A nanobody against archaeal translation initiation factor 1A 1

Target sequence, translation initiation factor 1A 1: MTLADLKKPTSRATPSTEETFTRVRTPRRENNEILATVESLLGANRLRLRCMDGVVRMGRIPGSMKKKTWIREGDVVIVVPWEFQNEKADVIWKYTRPQVDWLERKGYLKG

Starting nanobody, numbered sequentially along the chain: QVQLAETGGGLVQPGGARTLSCAASESLGDDVYLGWYRQAPGKPRELVAEIIDEDNTEYGDSLKGRFTISRDNAANTVNLQMNNLAPEDTALYYCNAVYIGPDRVKHYWGQGTQVTVSS

Every structure and binding outcome described here is a computational prediction, not a measurement.

Round 1 mutates the binder from I to T at position 52, D to E at position 53 and D to G at position 103, which seems to hurt predicted binding badly. In the starting design, binder I52 in CDR2 only grazes target N45 and G63, while binder D53 forms a salt bridge with target K66, and D103 in CDR3 with target R28. The variant has no reliable pose. Glutamate keeps the charge at a longer reach and glycine removes it, so either pairing could suffer. The starting design remains the current lead.

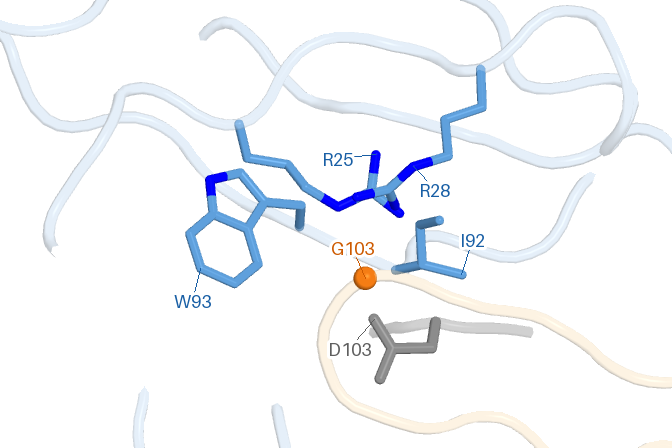
D to G at binder position 103 with target R25, R28, I92 and W93, showing the old side chain in gray, the new in orange and target residues in blue. Dashes in these pictures mark polar contacts in a single prediction; only those that persist from model to model count as bonds in the text.

Round 2 tries D to S at position 30, D to P at position 53 and G to L at position 101, and the binder is predicted to bind far less tightly. Its D30 in CDR1 lies at the edge of target K67, and its G101 in CDR3 brushes target I92. The variant cannot be placed with confidence. Proline at 53 gives up the salt bridge to target K66 and constrains the backbone, while leucine at 101 may disfavor a turn that glycine allows.

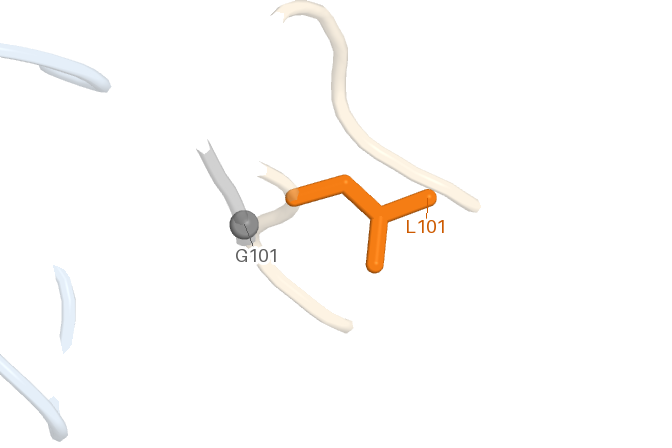
G to L at binder position 101, overlaid on the earlier pose, with no target residue near enough to draw.

Round 3 makes D to F at position 30 and Y to Q at position 33. Predicted binding is sharply reduced, and no dependable pose emerges. Binder D30 is peripheral, but Y33 in CDR1 packs against target R60 and hydrogen-bonds to target N45 and the backbone of target I61. Glutamine can hydrogen-bond but has no flat ring to lay against an arginine, which makes it the likelier cause.

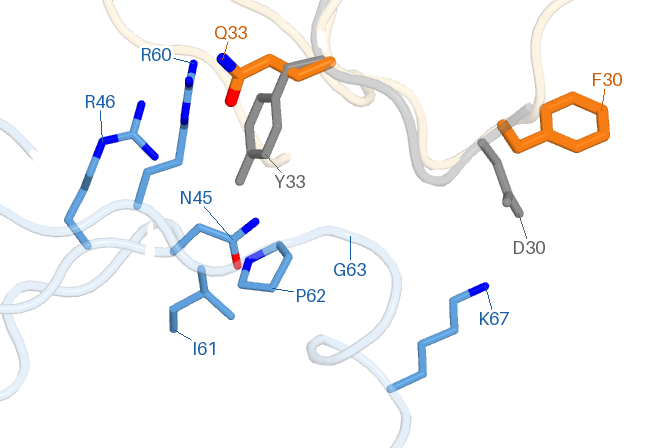
Y to Q at binder position 33 and D to F at 30, overlaid on the earlier pose near target N45, R60, I61 and K67.

Round 4 combines D to E at position 30, N to S at position 56 and V to Y at position 98, which seems very damaging to modelled binding. All start with marginal contacts: binder D30 with target K67, N56 in CDR2 with target A44, N45 and K66, and V98 in CDR3 with target R60. The variant's placement is uncertain. A bulky tyrosine might crowd target R60, but the old contacts do not explain so large a loss.

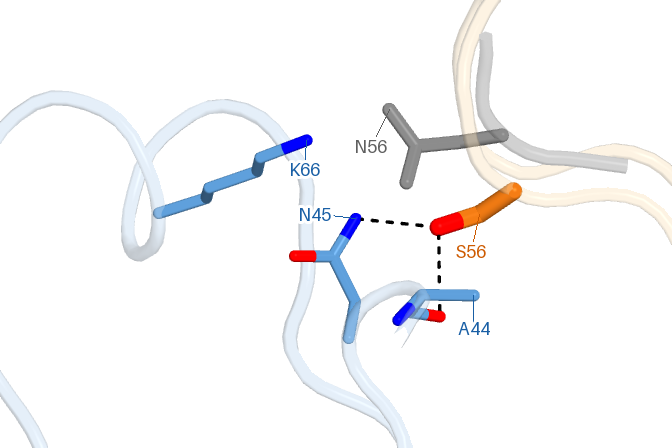
N to S at binder position 56, with target A44, N45 and K66.

In round 5, with E to I at position 58 and V to I at position 98, the binder appears in the model to bind much less tightly. Its I58 in CDR2 packs against target R46 as the glutamate does, and I98 stays at the fringe of target R60. In the binder framework, Y37 loses its packing with target W82, and L47 its backbone hydrogen bond to target Q85. Removing an acid beside an arginine may be costly even when packing survives, though neither mutation is isolated.

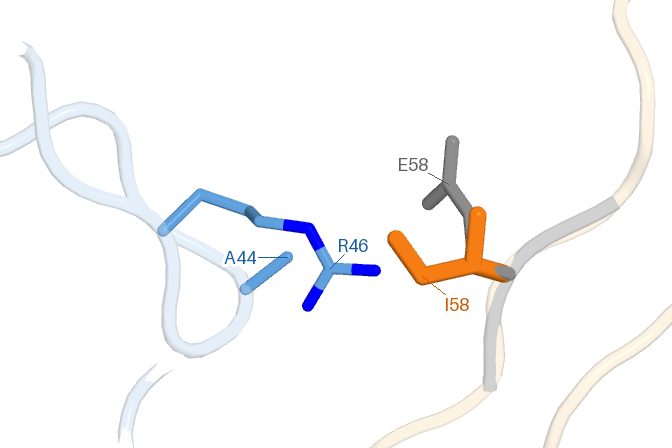
E to I at binder position 58 near target A44 and R46, with the old binder overlaid on the new pose.

Round 6 brings D to N at position 30, Y to F at position 33 and E to T at position 58. Computed binding falls steeply, leaving no trustworthy pose. Phenylalanine keeps the ring that faces target R60 but lacks the hydroxyl for hydrogen bonding around target N45 and I61. The other mutations remove negative charge near target K67 and R46, so a loss of polar complementarity is plausible.

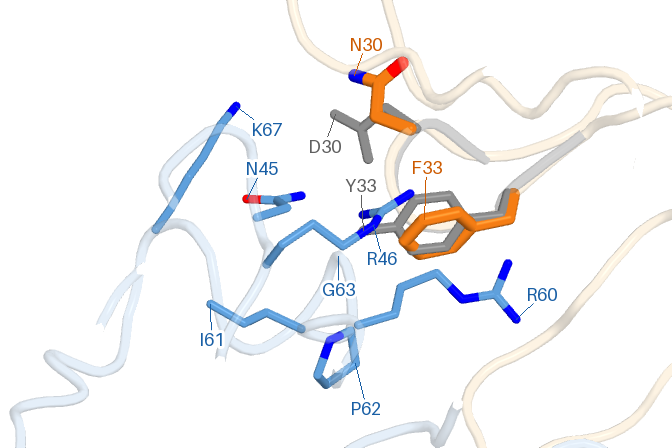
Y to F at binder position 33 and D to N at 30, overlaid on the earlier pose near target N45, R60, I61 and K67.

Round 7 introduces Y to W at position 33, D to Y at position 53 and N to Y at position 56, which seems to hurt predicted binding severely. The model finds no settled arrangement. Tryptophan changes the shape and hydrogen-bonding geometry presented to target R60 and I61, and tyrosine at 53 cannot form the salt bridge to target K66. So much aromatic bulk may also overcrowd the polar patch around target N45.

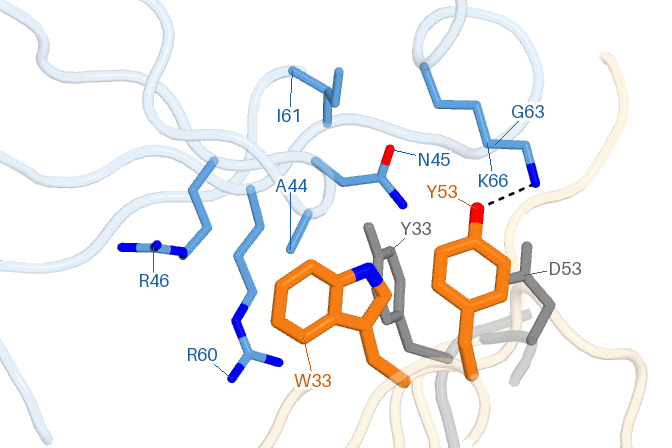
Y to W at binder position 33 and D to Y at 53, with target N45, R60, I61 and K66.

In round 8, with D to Y at position 31 and V to L at position 105, the binder is expected to bind far more weakly. In the current lead, binder D31 in CDR1 rests against target G63, and V105 in CDR3 lightly touches target V80, D90 and I92. Both replacements are larger and might obstruct a close approach, but without a credible pose this is conjecture.

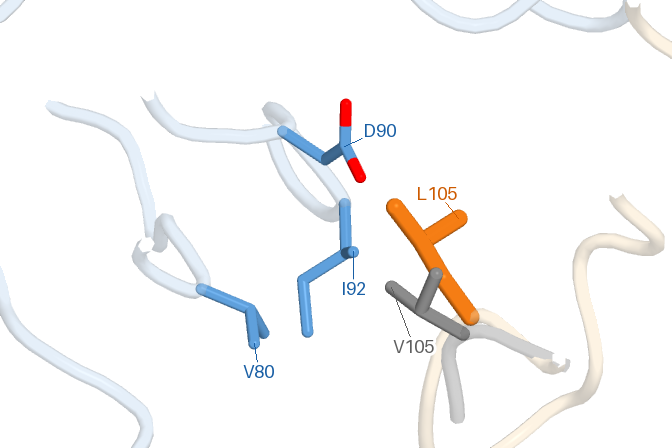
V to L at binder position 105, overlaid on the earlier pose near target V80, D90 and I92.

Round 9 makes Y to L at position 33, E to G at position 58 and V to L at position 98. Modelled binding is greatly reduced, and the pose is unresolved. The binder loses both the tyrosine that meets target R60 and I61 and the glutamate that lies along target R46. Those losses seem more serious than a modest enlargement at 98, which only skims target R60.

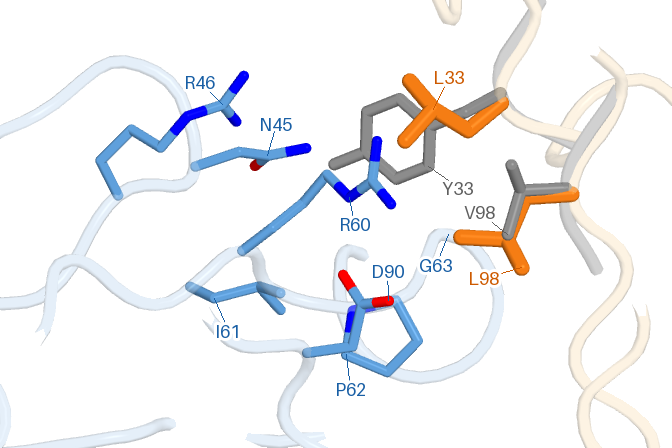
Y to L at binder position 33 and V to L at 98, overlaid on the earlier pose near target R60, I61 and D90.

Round 10 tries I to F at position 52, N to D at position 56 and P to G at position 102, which seems to cost a great deal of predicted binding. Binder I52 and N56 make only glancing contacts near target N45, whereas P102 in CDR3 packs against target W93 and makes a backbone hydrogen bond to target R25. No confident placement results. Glycine offers the tryptophan no side chain and may leave the loop too flexible.

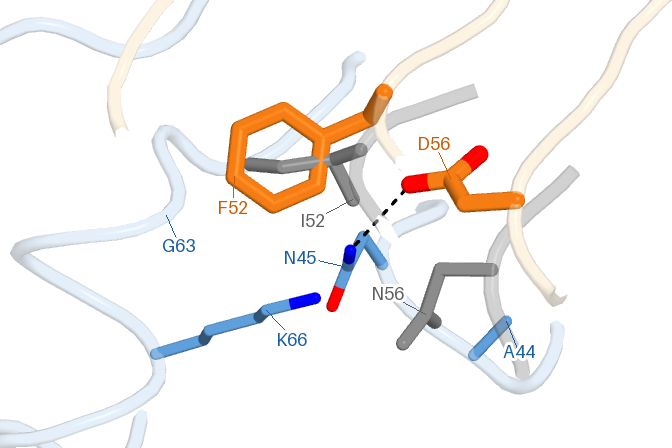
N to D at binder position 56 and I to F at 52, with target A44, N45, G63 and K66.

In round 11, with Y to E at position 33 and V to A at position 105, the binder appears by computation to bind much less tightly. It has no dependable pose. An acid near target R60 looks attractive on charge alone, but glutamate lacks the tyrosine's ring and cannot donate a hydrogen bond to the target backbone. Alanine also shortens the reach toward target V80 and I92.

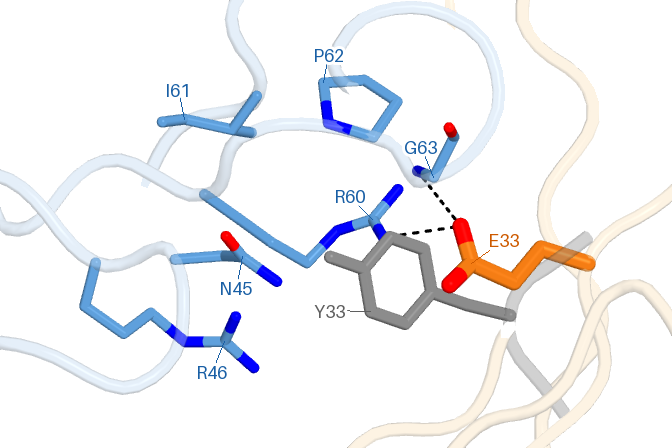
Y to E at binder position 33, with target N45, R46, R60, I61, P62 and G63.

Round 12 pairs D to N at position 31 with D to Y at position 53. Predicted binding drops heavily, and the binder's position becomes uncertain. Asparagine is close in size to the aspartate resting against target G63, so the forfeited salt bridge from binder D53 to target K66 is the more obvious suspect. Both mutations also remove negative charge from a binder facing a basic surface.

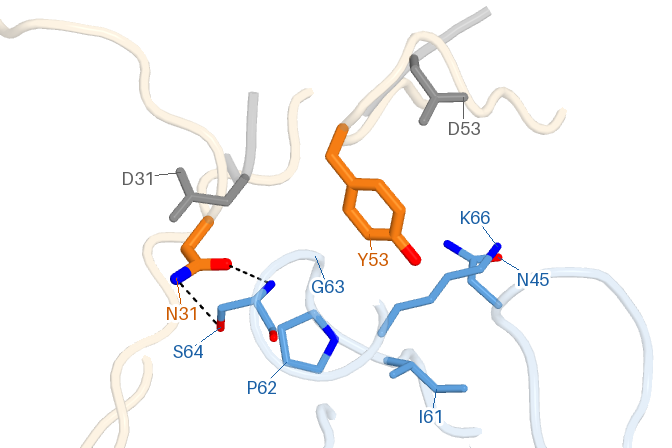
D to N at binder position 31 and D to Y at 53, with target N45, G63, S64 and K66.

Round 13 combines D to L at position 31, Y to F at position 33 and V to T at position 105, which seems very harmful to computed binding. The variant does not dock convincingly. It puts a hydrophobic group by target G63, removes the hydroxyl near target N45 and I61, and adds polarity beside target V80 and I92. The hydroxyl is a shared loss with round 6, although other mutations accompany it each time.

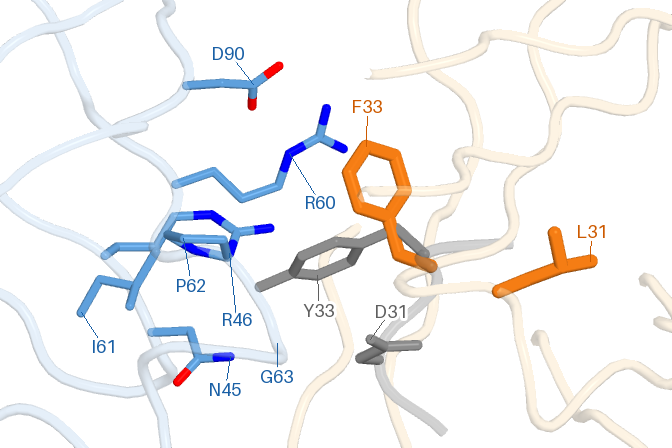
Y to F at binder position 33 and D to L at 31, overlaid on the earlier pose near target N45, R60, I61 and G63.

In round 14, with N to D at position 56 and R to G at position 104, the binder is predicted to bind more tightly. Where the asparagine is marginal, binder D56 packs against and hydrogen-bonds to target N45 and forms salt bridges with target R46 and K66. Position 104 in CDR3 has no steady target contact before or after, yet nearby binder V105 gains packing with target D90 and binder D103 loses its salt bridge to target R28. The new acid is an appealing explanation, but it also appears in the poor round 10 variant, and removing the arginine may help through charge or loop shape. Both mutations carry forward in the new current lead.

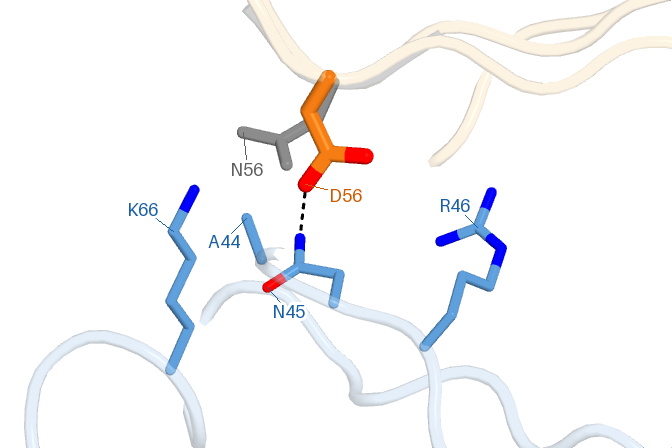
N to D at binder position 56, with target A44, N45, R46 and K66.

Round 15 makes Y to L at position 33 and D to K at position 56. Expected binding is far below that of the current lead, with no reliable pose. Binder Y33 in the lead packs against target R60 and I61 and hydrogen-bonds to the latter's backbone, which a leucine side chain cannot do. Lysine at 56 puts positive charge where aspartate pairs with target R46 and K66, so repulsion probably adds to the loss.

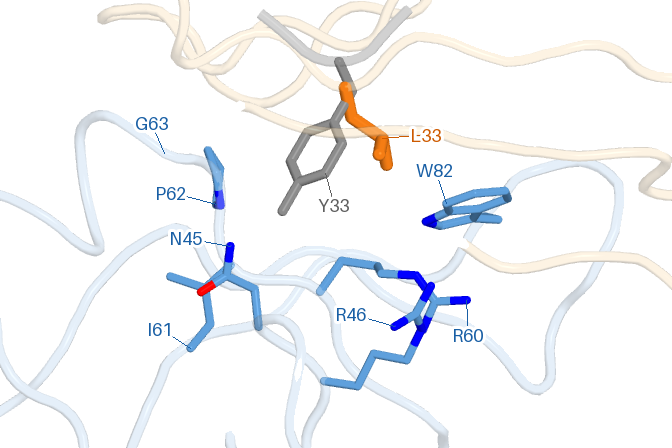
Y to L at binder position 33, with target N45, R46, R60, I61 and W82.

Round 16 tries Y to F at position 33 and V to I at position 98, which seems to hurt modelled binding greatly. The complex is no longer well defined, although the changes amount to a lost hydroxyl and an extra carbon near target R60. Isoleucine at 98 retains a pose in round 5, so suspicion falls on the missing hydrogen bond to target I61, though the isoleucine may contribute.

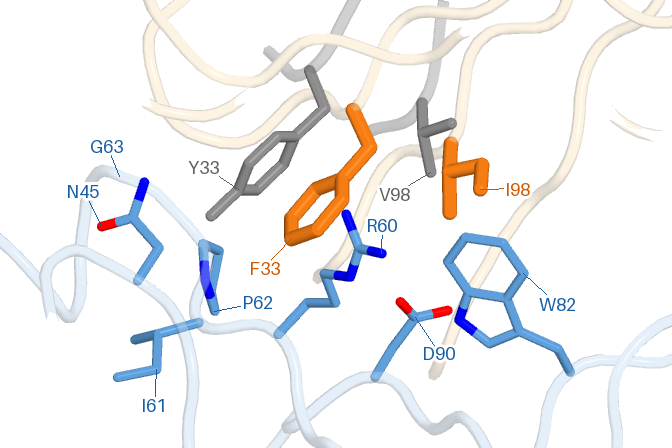
Y to F at binder position 33 and V to I at 98, with target R60, I61, P62 and D90.

In round 17, with I to F at position 52, V to L at position 98 and P to D at position 102, the binder appears in the model to bind more tightly. Its F52 packs against target G63, which isoleucine only grazes, and a glycine's exposed backbone can suit a flat ring. Binder L98 lightly touches target R60 and D90. Binder D102 keeps the backbone hydrogen bond to target R25 and the packing with target W93, so proline is not required there.

The pose also shifts. Binder Y33 gains packing with target P62 and moves its hydrogen bond from the backbone of target I61 to that of G63, and binder E58 gains a salt bridge to target R46. Binder D30 loses a salt bridge to target K67, and D31 its packing with target G63. No single mutation can be credited, and all three carry forward in the new current lead. With F52 and D56 now both accommodated, glycine at 102 looks the likelier problem in round 10.

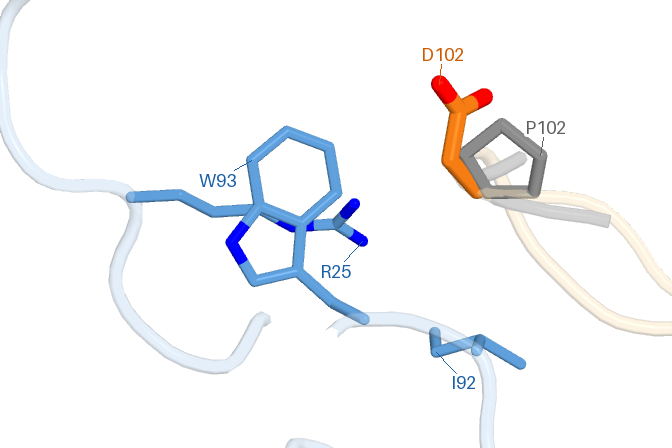
P to D at binder position 102, with target R25, I92 and W93.

Round 18 makes D to S at position 53 and D to E at position 56. Predicted binding is strongly reduced. In the shifted lead, binder D53 only brushes target K66, and D56 sits loosely among target R46, R60, G63 and K66. The new S53 has no steady contact, while E56 forms a salt bridge with target K66. These contacts do not explain the loss, though the aspartates may matter through overall charge or CDR2 shape.

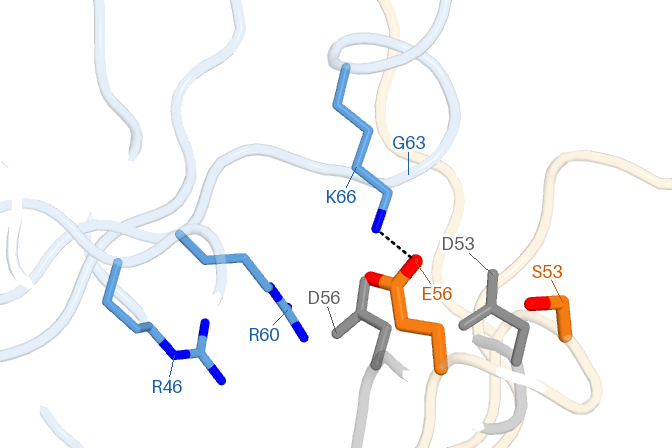
D to E at binder position 56 and D to S at 53, with target R46, R60, G63 and K66.

Round 19 tries T to Q at position 57 and E to W at position 58, which seems to weaken computed binding drastically. Binder T57 in CDR2 grazes target R46, and glutamine makes no steady contact. Binder E58 forms salt bridges with target R46 and K88 and packs against target W82. The tryptophan packs more widely, against target R46, M58, R60, W82 and K88, but the added surface apparently cannot replace the charge pairing.

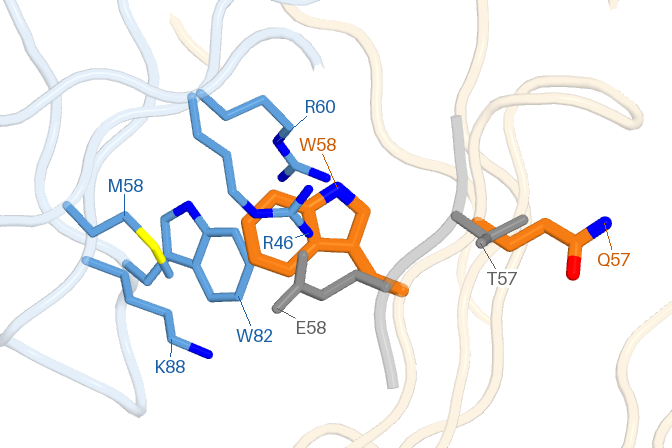
E to W at binder position 58 and T to Q at 57, with target R46, M58, R60, W82 and K88.

The best design overall is the round 17 lead, which carries I to F at position 52, N to D at 56, V to L at 98, P to D at 102 and R to G at 104. It is predicted to bind far better than the start, with a confidently modelled interface.

Its sequence is: QVQLAETGGGLVQPGGARTLSCAASESLGDDVYLGWYRQAPGKPRELVAEIFDEDDTEYGDSLKGRFTISRDNAANTVNLQMNNLAPEDTALYYCNALYIGDDGVKHYWGQGTQVTVSS

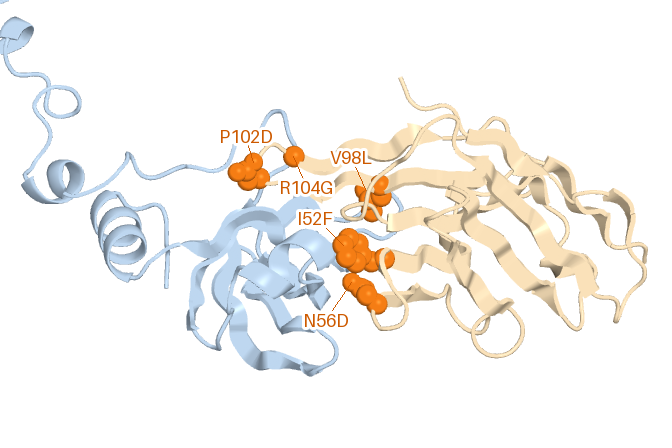
The whole final complex, with the target pale blue, the binder pale orange and side chains that differ from the start as orange spheres.

The predictions favor a binder that meets this target's basic patch with acids. Binder E50 pairs with target R60 and binder E58 with target R46 and K88, and every variant replacing E58 fares much worse. Aspartates at binder positions 53 and 56 are also favored, although their final contacts are light. Against target R60 through G63, the preference is for tyrosine at binder position 33, supplying both a ring and a hydrogen bond to the backbone. Beside it, binder F52 covers target G63 and binder D31 rests against target S64.

In CDR3, the favored arrangement has binder I100 packing against target P62 and D90, with a backbone hydrogen bond to target S64. A side chain at binder position 102 meets target W93 while its backbone bonds to target R25, and binder V105 packs against target V80. Binder framework residues Y37, R45 and W109 gather around target F84, but are never varied.

The predictions argue against replacing binder Y33, even with phenylalanine, putting positive charge at 56, exchanging the acids at 53 and 58 for neutral or bulky groups, or using glycine at 102. Because every round changes several positions together, these preferences are inferences from combinations, firmest where the same pattern recurs, as at binder positions 33, 53 and 58.